# A nanobody against the ribonuclease P protein component

The starting design was a 121-residue nanobody bound, in the model, across several helices and the N-terminal loop of the ribonuclease P protein component from a Deltaproteobacteria bacterium. All structures and binding changes here were computational predictions, not experimental observations. Numbering runs sequentially along each chain, without an antibody scheme.

Target: MGESKKKIPMDFPKERRIRLPGEFRRVMRGGTAFQAEDLLILARTNSKGMARLGISIRRKVCGAVCRNRLKRLIREAFRTEAGLRVLPLDVVVVVRRAGTHLGFREIRAALEAFRRNQEGKLCAG

Starting design: QVQLVESGGGSVQAGGSLRLSCAASGYTDSILIMAWFRQAPGKGDERVAVILRTSGITNYADSVKGRFTISQDNAKNTVYLQMNSLKPEDTALYYCASILSDNTTGYVDNWGQGTQVTVSS

Co-folded model of the target and the binder:
Amino acid sequence: MGESKKKIPMDFPKERRIRLPGEFRRVMRGGTAFQAEDLLILARTNSKGMARLGISIRRKVCGAVCRNRLKRLIREAFRTEAGLRVLPLDVVVVVRRAGTHLGFREIRAALEAFRRNQEGKLCAG
Amino acid sequence: QVQLVESGGGSVQAGGSLRLSCAASGYTDSILIMAWFRQAPGKGDERVAVILRTSGITNYADSVKGRFTISQDNAKNTVYLQMNSLKPEDTALYYCASILSDNTTGYVDNWGQGTQVTVSS
Repeated sequence: MGESKKKIPMDFPKERRIRLPGEFRRVMRGGTAFQAEDLLILARTNSKGMARLGISIRRKVCGAVCRNRLKRLIREAFRTEAGLRVLPLDVVVVVRRAGTHLGFREIRAALEAFRRNQEGKLCAG
Repeated sequence: QVQLVESGGGSVQAGGSLRLSCAASGYTDSILIMAWFRQAPGKGDERVAVILRTSGITNYADSVKGRFTISQDNAKNTVYLQMNSLKPEDTALYYCASILSDNTTGYVDNWGQGTQVTVSS
């Protein structure tokens, strides 16, 4: 009883990423924008009943090692933002520039702010 | 600290209904998500339903969609799971879970003890 602390993620394990180019393009062209310092977060409602993640980092932003690091940080921040994970949104995180302070904390804070903004819009109908 | 106490479990015949309750106490203003999980004998844990406390947005496992409804009464700091059209495969220990607003791990912060639901043919 008092020892039963289970490490169970709050998210559903299926389809965490936007897989199809058309679905990605739908968000990139028609999504609602939320601006953060080095990030732009685009989102559009989906029929999947859960949040899915896409990431856009052009080569001009930084080299391959830096881009892979940012992708890992964005994926981890998304995985751990449980409130966002349960929203019916396709979410694309666009890295506009690789700032010196863009780490897990900053990305997570941007996703949290984005979630709160989106909850207000989804409830207001 | 948040404490969770479930109630409402019991035995019911297939096709029947039960309503589970989960009362939260302690620093409940910090709760972001309430959820119901279940564990059937010899099986892993399944997340059945979740509700975002502030917005009321819900999400369900495919296995229960259309049959189960999660709801909340924030004045009582309580969430409910209305279970209709119960099937023998719904037999499990049902337990409540919460994630707090400051959670950075994505894992559940608090668990209840659970309440047994048994559905007979």

The nanobody's framework and CDR3 held the target's loop from Lys5 to Phe12, with CDR3 pairing backbone to backbone at target Ile8 and Met10. CDR2 lay against target Val86, Leu87, Glu119 and Leu122, while CDR1 reached target Met10, Ala82 and Arg115. Each design was made from the current lead, initially this one. All substitutions were in the nanobody.

## The residues around target Met10

The first design combined A35Y, I99L and V108L. Ala35 and Ile99 had packed against target Met10, Ile99 also against Ala82, and Val108 had paired with the target's Ile8 backbone. Calculations indicated that the set disfavored complex formation. Leu108 kept the pairing, but Leu99 lost Ala82, and binder Tyr35 and Ile33 both lacked the Met10 contact. Tyrosine may have crowded the site, though it was not tested alone.

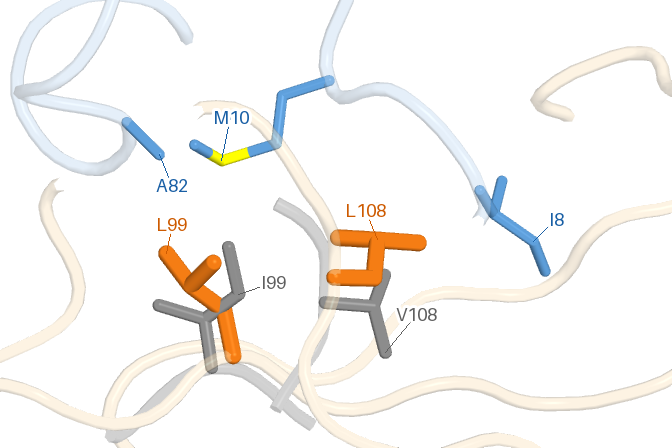
V108L and I99L beside target Ile8, Met10 and Ala82, with old side chains gray, new ones orange and target residues blue. Throughout, dashed lines are the polar contacts of just the one model drawn; the text goes by what most predictions agree on, which may be fewer bonds.

## CDR2 and its neighbors on the target helices

Next came I33T, L52K and S55R. Ile33 had touched target Met10 and Ala82, Leu52 had covered target Gly83 and Val86, and Ser55 had hydrogen-bonded to target Glu119. With these substitutions, predicted binding weakened sharply. No reliable pose emerged, possibly because polar and charged groups had replaced two hydrophobic contacts.

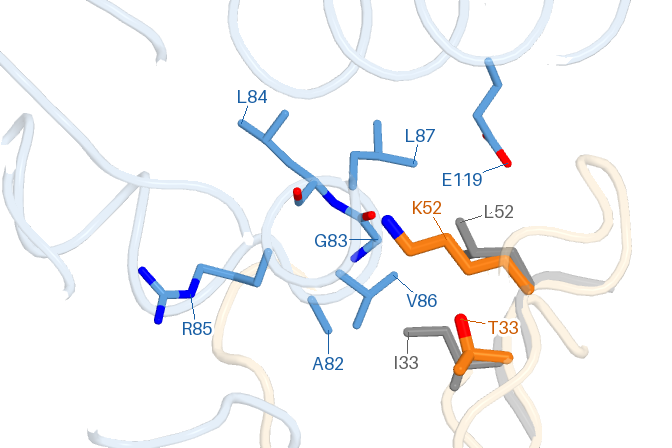
L52K and I33T laid onto the earlier pose, near target Ala82, Gly83 and Val86.

I33L, I57M and I99M exchanged three isoleucines: Ile33 and Ile99 on target Met10 and Ala82, and Ile57 on target Leu87 and Leu122. Compared with the current lead, this binder showed a large predicted loss of affinity. Both methionines kept their partners, Leu33 traded Ala82 for Val86, and binder Ser55 lost its hydrogen bond. Those modest changes hardly explained the size of the drop.

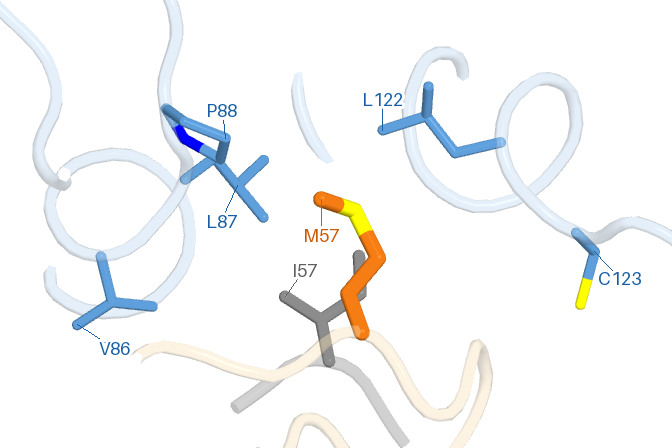
I57M near target Val86, Leu87 and Leu122.

I57M was then tried alone, replacing the isoleucine on target Leu87 and Leu122. Honestly, the prediction looked like a step backward. Methionine touched the same residues, while the hydrogen bond to target Glu119 passed from binder Ser55 to Thr54. A more flexible side chain may have cost more to immobilize without adding packing.

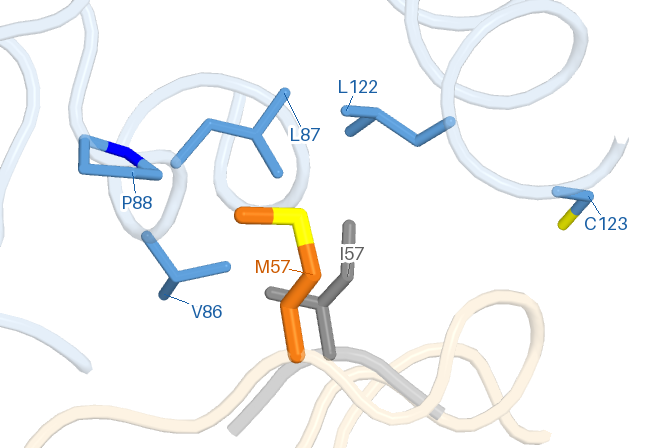
I57M alone, with target Leu87, Pro88 and Leu122.

L52I altered the branching of the leucine on target Gly83 and Val86. The computed call was weaker binding than the current lead. Ile52 kept only Val86, and binder Ser55 came away from target Glu119. Branching nearer the backbone probably fitted this surface less well.

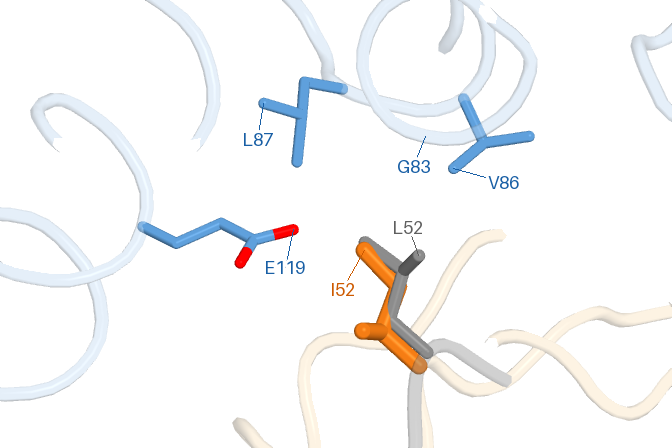
L52I beside target Gly83, Val86 and Glu119.

Another design carried S55N, I57Y and N59M. Ser55 had bonded to target Glu119, Ile57 had rested on Leu87 and Leu122, and Asn59 had hydrogen-bonded to the target backbone at Gly49 and Val86. In the modelled complex, this variant bound less favorably. Asn55 only grazed the target, leaving Glu119 to binder Thr54, and Tyr57 traded Leu122 for Pro88. Met59 packed broadly but could not replace the amide's hydrogen bonds, a plausible part of the cost.

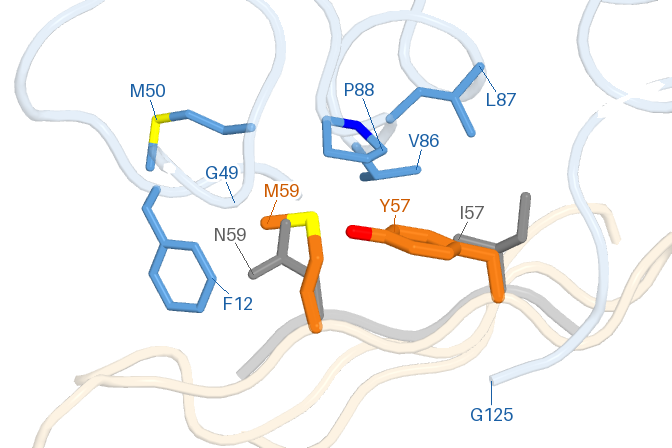
N59M and I57Y among target Phe12, Gly49, Val86, Leu87 and Pro88.

S55R by itself replaced the serine bonded to target Glu119. Calculations indicated that it disfavored the complex. Arg55 lay against the glutamate without forming a salt bridge, and binder Thr54 supplied the hydrogen bond. Opposite charge was apparently not enough without suitable geometry.

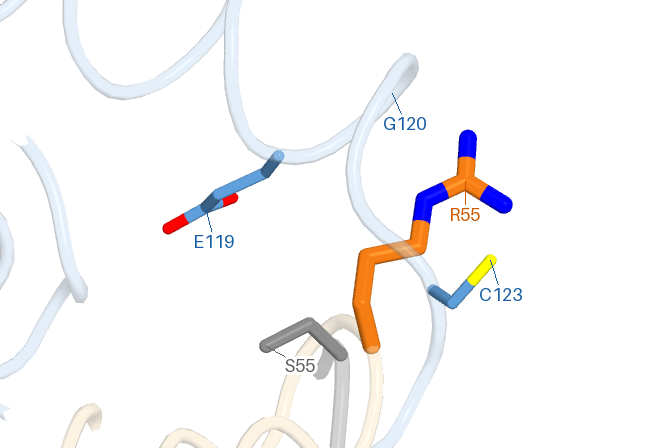
S55R near target Glu119, Gly120 and Cys123.

L52Y, I57V and T104V came together. Leu52 had covered target Gly83 and Val86, Ile57 had touched Leu87 and Leu122, and Thr104 had brushed target Thr80, Phe104 and Arg108. With this trio, predicted binding fell steeply. The model could not place the nanobody with confidence, so no contacts pointed to a cause.

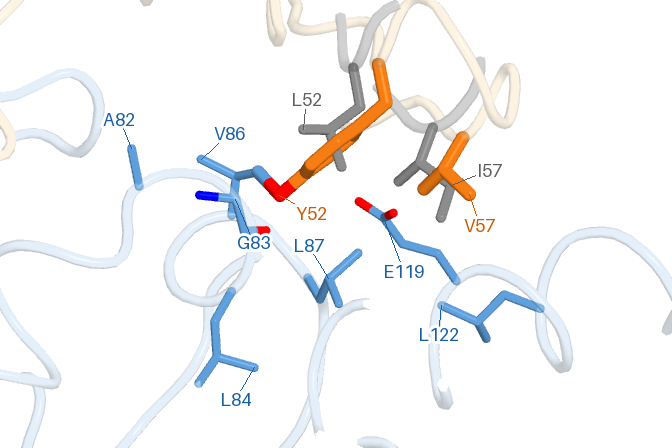
L52Y and I57V near target Gly83, Val86, Leu87 and Leu122.

## CDR3 along the target's N-terminal loop

The following design had S55T, T105N and Y107G. Ser55 had bonded to target Glu119, Thr105 had skimmed target Arg79, Thr80 and Arg108, and Tyr107 had lain across target Lys7, Ile8 and Pro9. Relative to the current lead, predicted affinity dropped heavily. There was no dependable pose. Glycine removed a broad aromatic surface and may have loosened CDR3, although the other substitutions could have contributed.

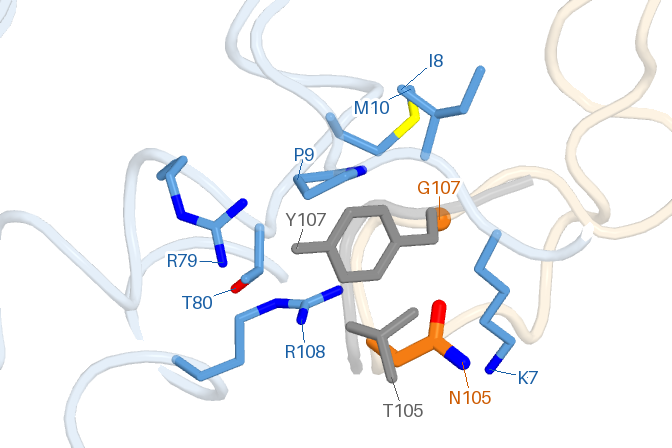
Y107G and T105N near target Lys7, Ile8, Pro9 and Arg79.

T105I, Y107R and V108L changed the lightly touching Thr105, the tyrosine over target Lys7 to Pro9, and the valine paired with target Ile8. On the prediction, this looked like a setback. The pose shifted: Ile105 gained a backbone hydrogen bond to target Arg79, but Arg107 made only glancing contact and Leu108 left Ile8 for Phe12. An arginine may have been unwelcome beside this lysine-rich stretch.

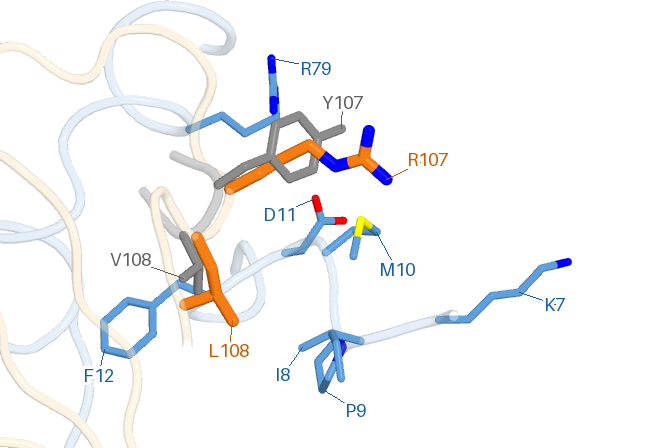
Y107R and V108L along target Lys7 to Phe12.

N103G and G106S changed two residues that had bonded through their backbones, Asn103 to target Arg108 and Gly106 to target Met10. The computed verdict was much weaker binding, with no trustworthy pose. Backbone bonds depend on loop shape, and adding or removing a glycine could have altered it.

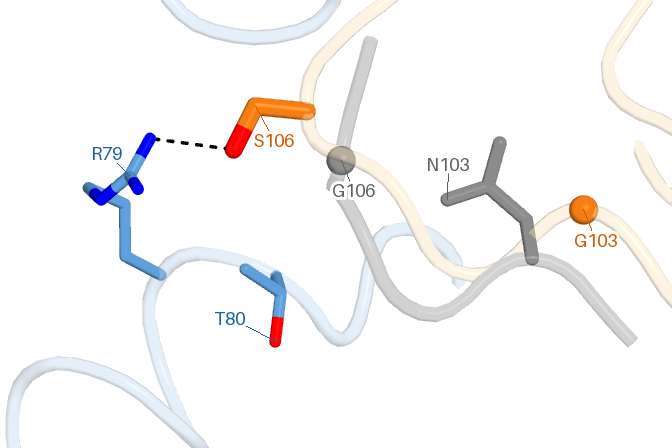
G106S and N103G with target Arg79 and Thr80.

## Positions facing the target helices

L52Y was then tested alone, replacing the leucine on target Gly83 and Val86. In the model, it bound far less favorably than the current lead and found no convincing pose. It was therefore sufficient to account for the earlier triple's predicted loss. Together with L52I, this suggested a snug site with no room for a ring.

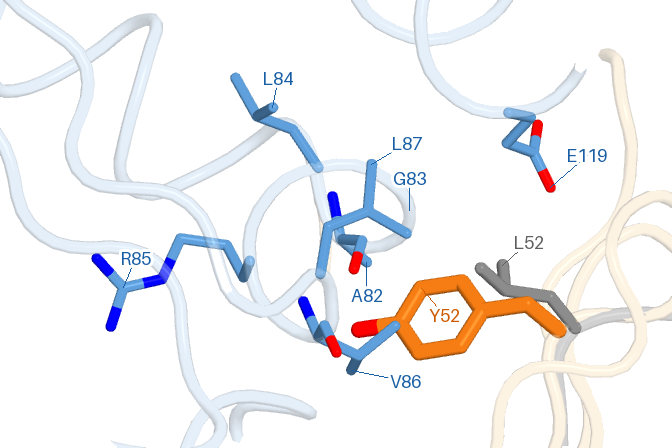
L52Y laid onto the earlier pose, near target Gly83, Val86 and Leu87.

T104D replaced the threonine that had brushed target Thr80, Phe104 and Arg108. Calculations indicated that it favored complex formation, and it became the current lead. Asp104 still only grazed Thr80 and Arg108. Binder Tyr95 and Val108 gained packing on target Ile8, while Ala35 lost Met10. Attraction to the nearby arginine was possible, but no salt bridge appeared and the cause remained unclear.

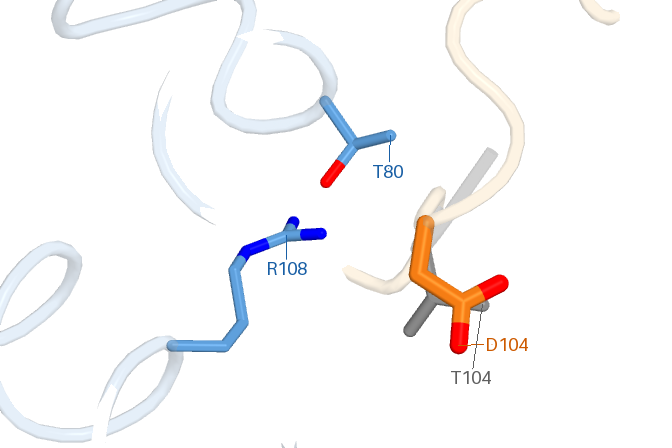
T104D near target Thr80 and Arg108.

On that background came L32G and V108L. Leu32 had packed against target Arg115, and Val108 had both paired with and packed against target Ile8. With this pair, predicted binding weakened greatly and the pose became uncertain. Earlier designs with Leu108 had still docked, which cast suspicion on losing the Leu32 side chain.

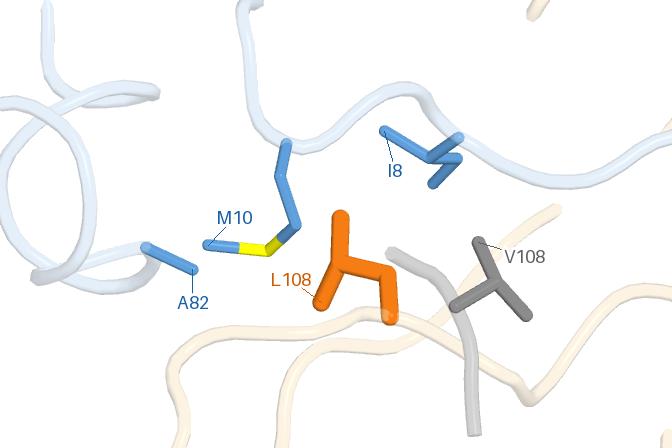
V108L near target Ile8, Met10 and Ala82.

L32N and I57R put polar groups in place of Leu32, on target Arg115, and Ile57, on target Leu87, Leu122 and Cys123. Against the current lead, the binder showed a large computed loss of affinity, with no credible pose. Both sites probably preferred nonpolar side chains, though their contributions could not be separated.

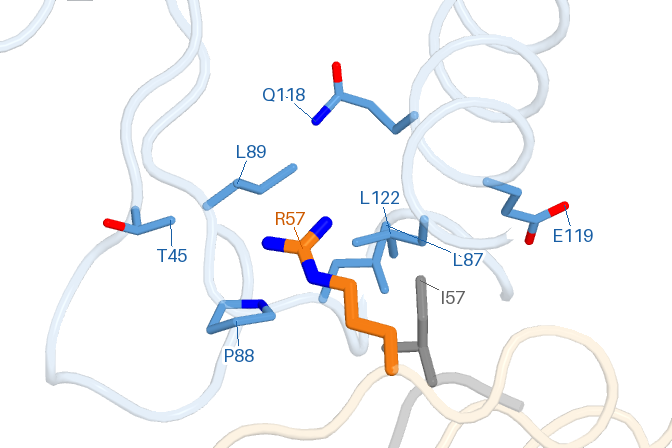
I57R near target Leu87, Glu119 and Leu122.

## Around target Glu119 and Leu122

T54S, S55V and D104L followed. Thr54 had lacked a steady contact, Ser55 had bonded to target Glu119, and Asp104 had grazed target Thr80 and Arg108. Honestly, this looked like a predicted improvement, and all three were carried forward. Ser54 took over the hydrogen bond, Val55 packed on Glu119 and Leu122, and Leu104 lightly touched target Thr80, Phe104, Arg108 and Glu112. Binder Thr105 also gained a backbone bond to target Arg79. Splitting hydrogen bonding and packing between positions 54 and 55 may have helped, and a negative charge at 104 was evidently not essential.

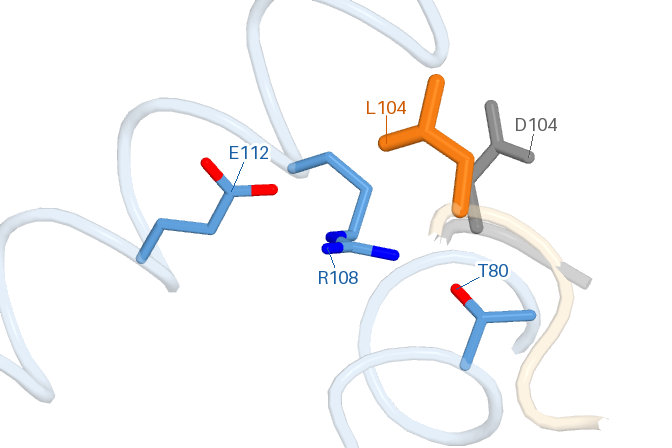
D104L near target Thr80, Arg108 and Glu112.

S54H replaced the serine now bonded to target Glu119. The computed call was far weaker binding than the current lead. His54 made no lasting contact, and binder Val55 lost target Leu122. The larger ring probably could not present a donor where the small hydroxyl had.

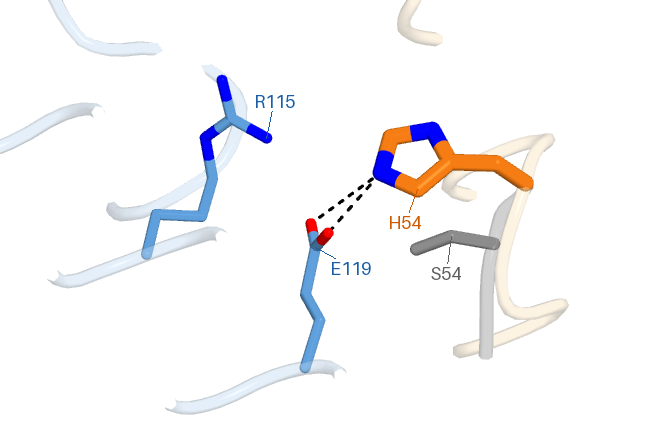
S54H near target Arg115 and Glu119.

I57L and I99M changed the isoleucine on target Leu122 and the one on target Met10 and Ala82. In the modelled complex, this variant bound more favorably, and both substitutions were kept. Met99 retained its partners, while Leu57 made only light contact. Binder Arg47 gained a hydrogen bond to the target's Pro9 backbone, and Asn59 gained packing on target Met50 and Val86. The benefit may have been indirect, and neither substitution was isolated. I99M had also appeared in a much poorer design, so context mattered.

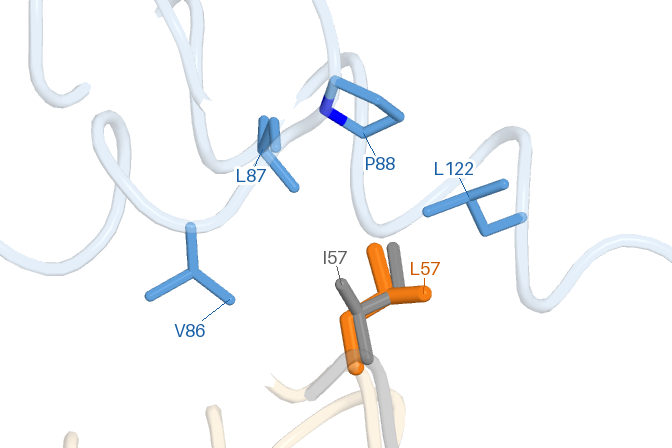
I57L near target Val86, Leu87, Pro88 and Leu122.

## The whole interface

That last design was the best overall, with a confidently modelled interface and far better predicted binding than the start. It carried T54S, S55V, I57L, I99M and T104L.

Final design: QVQLVESGGGSVQAGGSLRLSCAASGYTDSILIMAWFRQAPGKGDERVAVILRSVGLTNYADSVKGRFTISQDNAKNTVYLQMNSLKPEDTALYYCASMLSDNLTGYVDNWGQGTQVTVSS

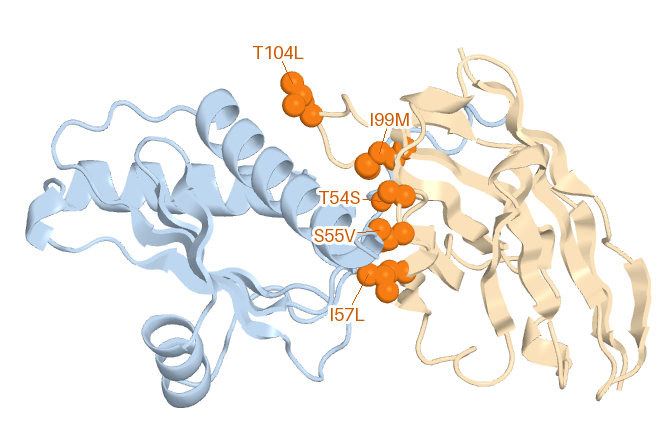
The final complex, with the target pale blue, the binder pale orange and side chains that differ from the start as orange spheres.

The predictions favored holding the target's N-terminal loop through backbone hydrogen bonds from binder Gly106 and Val108, with Arg47 bonding alongside and the Tyr107 ring covering target Lys7 to Pro9. Around target Met10, they favored nonpolar side chains: binder Ile33, a small Ala35, and isoleucine or methionine at 99.

On the helices, they favored binder Leu52 against target Val86, Leu32 against target Arg115, and a small hydroxyl for target Glu119, best modelled as Ser54 beside a packing Val55. Binder position 57 did best with leucine or isoleucine, and 59 with an amide that could bond to the target backbone. Binder position 104 accepted aspartate or leucine, the latter finally packing on target Phe104, Arg105 and Arg108.

The clearest things to avoid, each predicted to weaken binding on its own, were tyrosine or isoleucine at binder position 52, histidine at 54, arginine at 55 and methionine at 57. Combined substitutions also argued, less directly, against losing Leu32 or Tyr107, or adding or removing glycines in CDR3.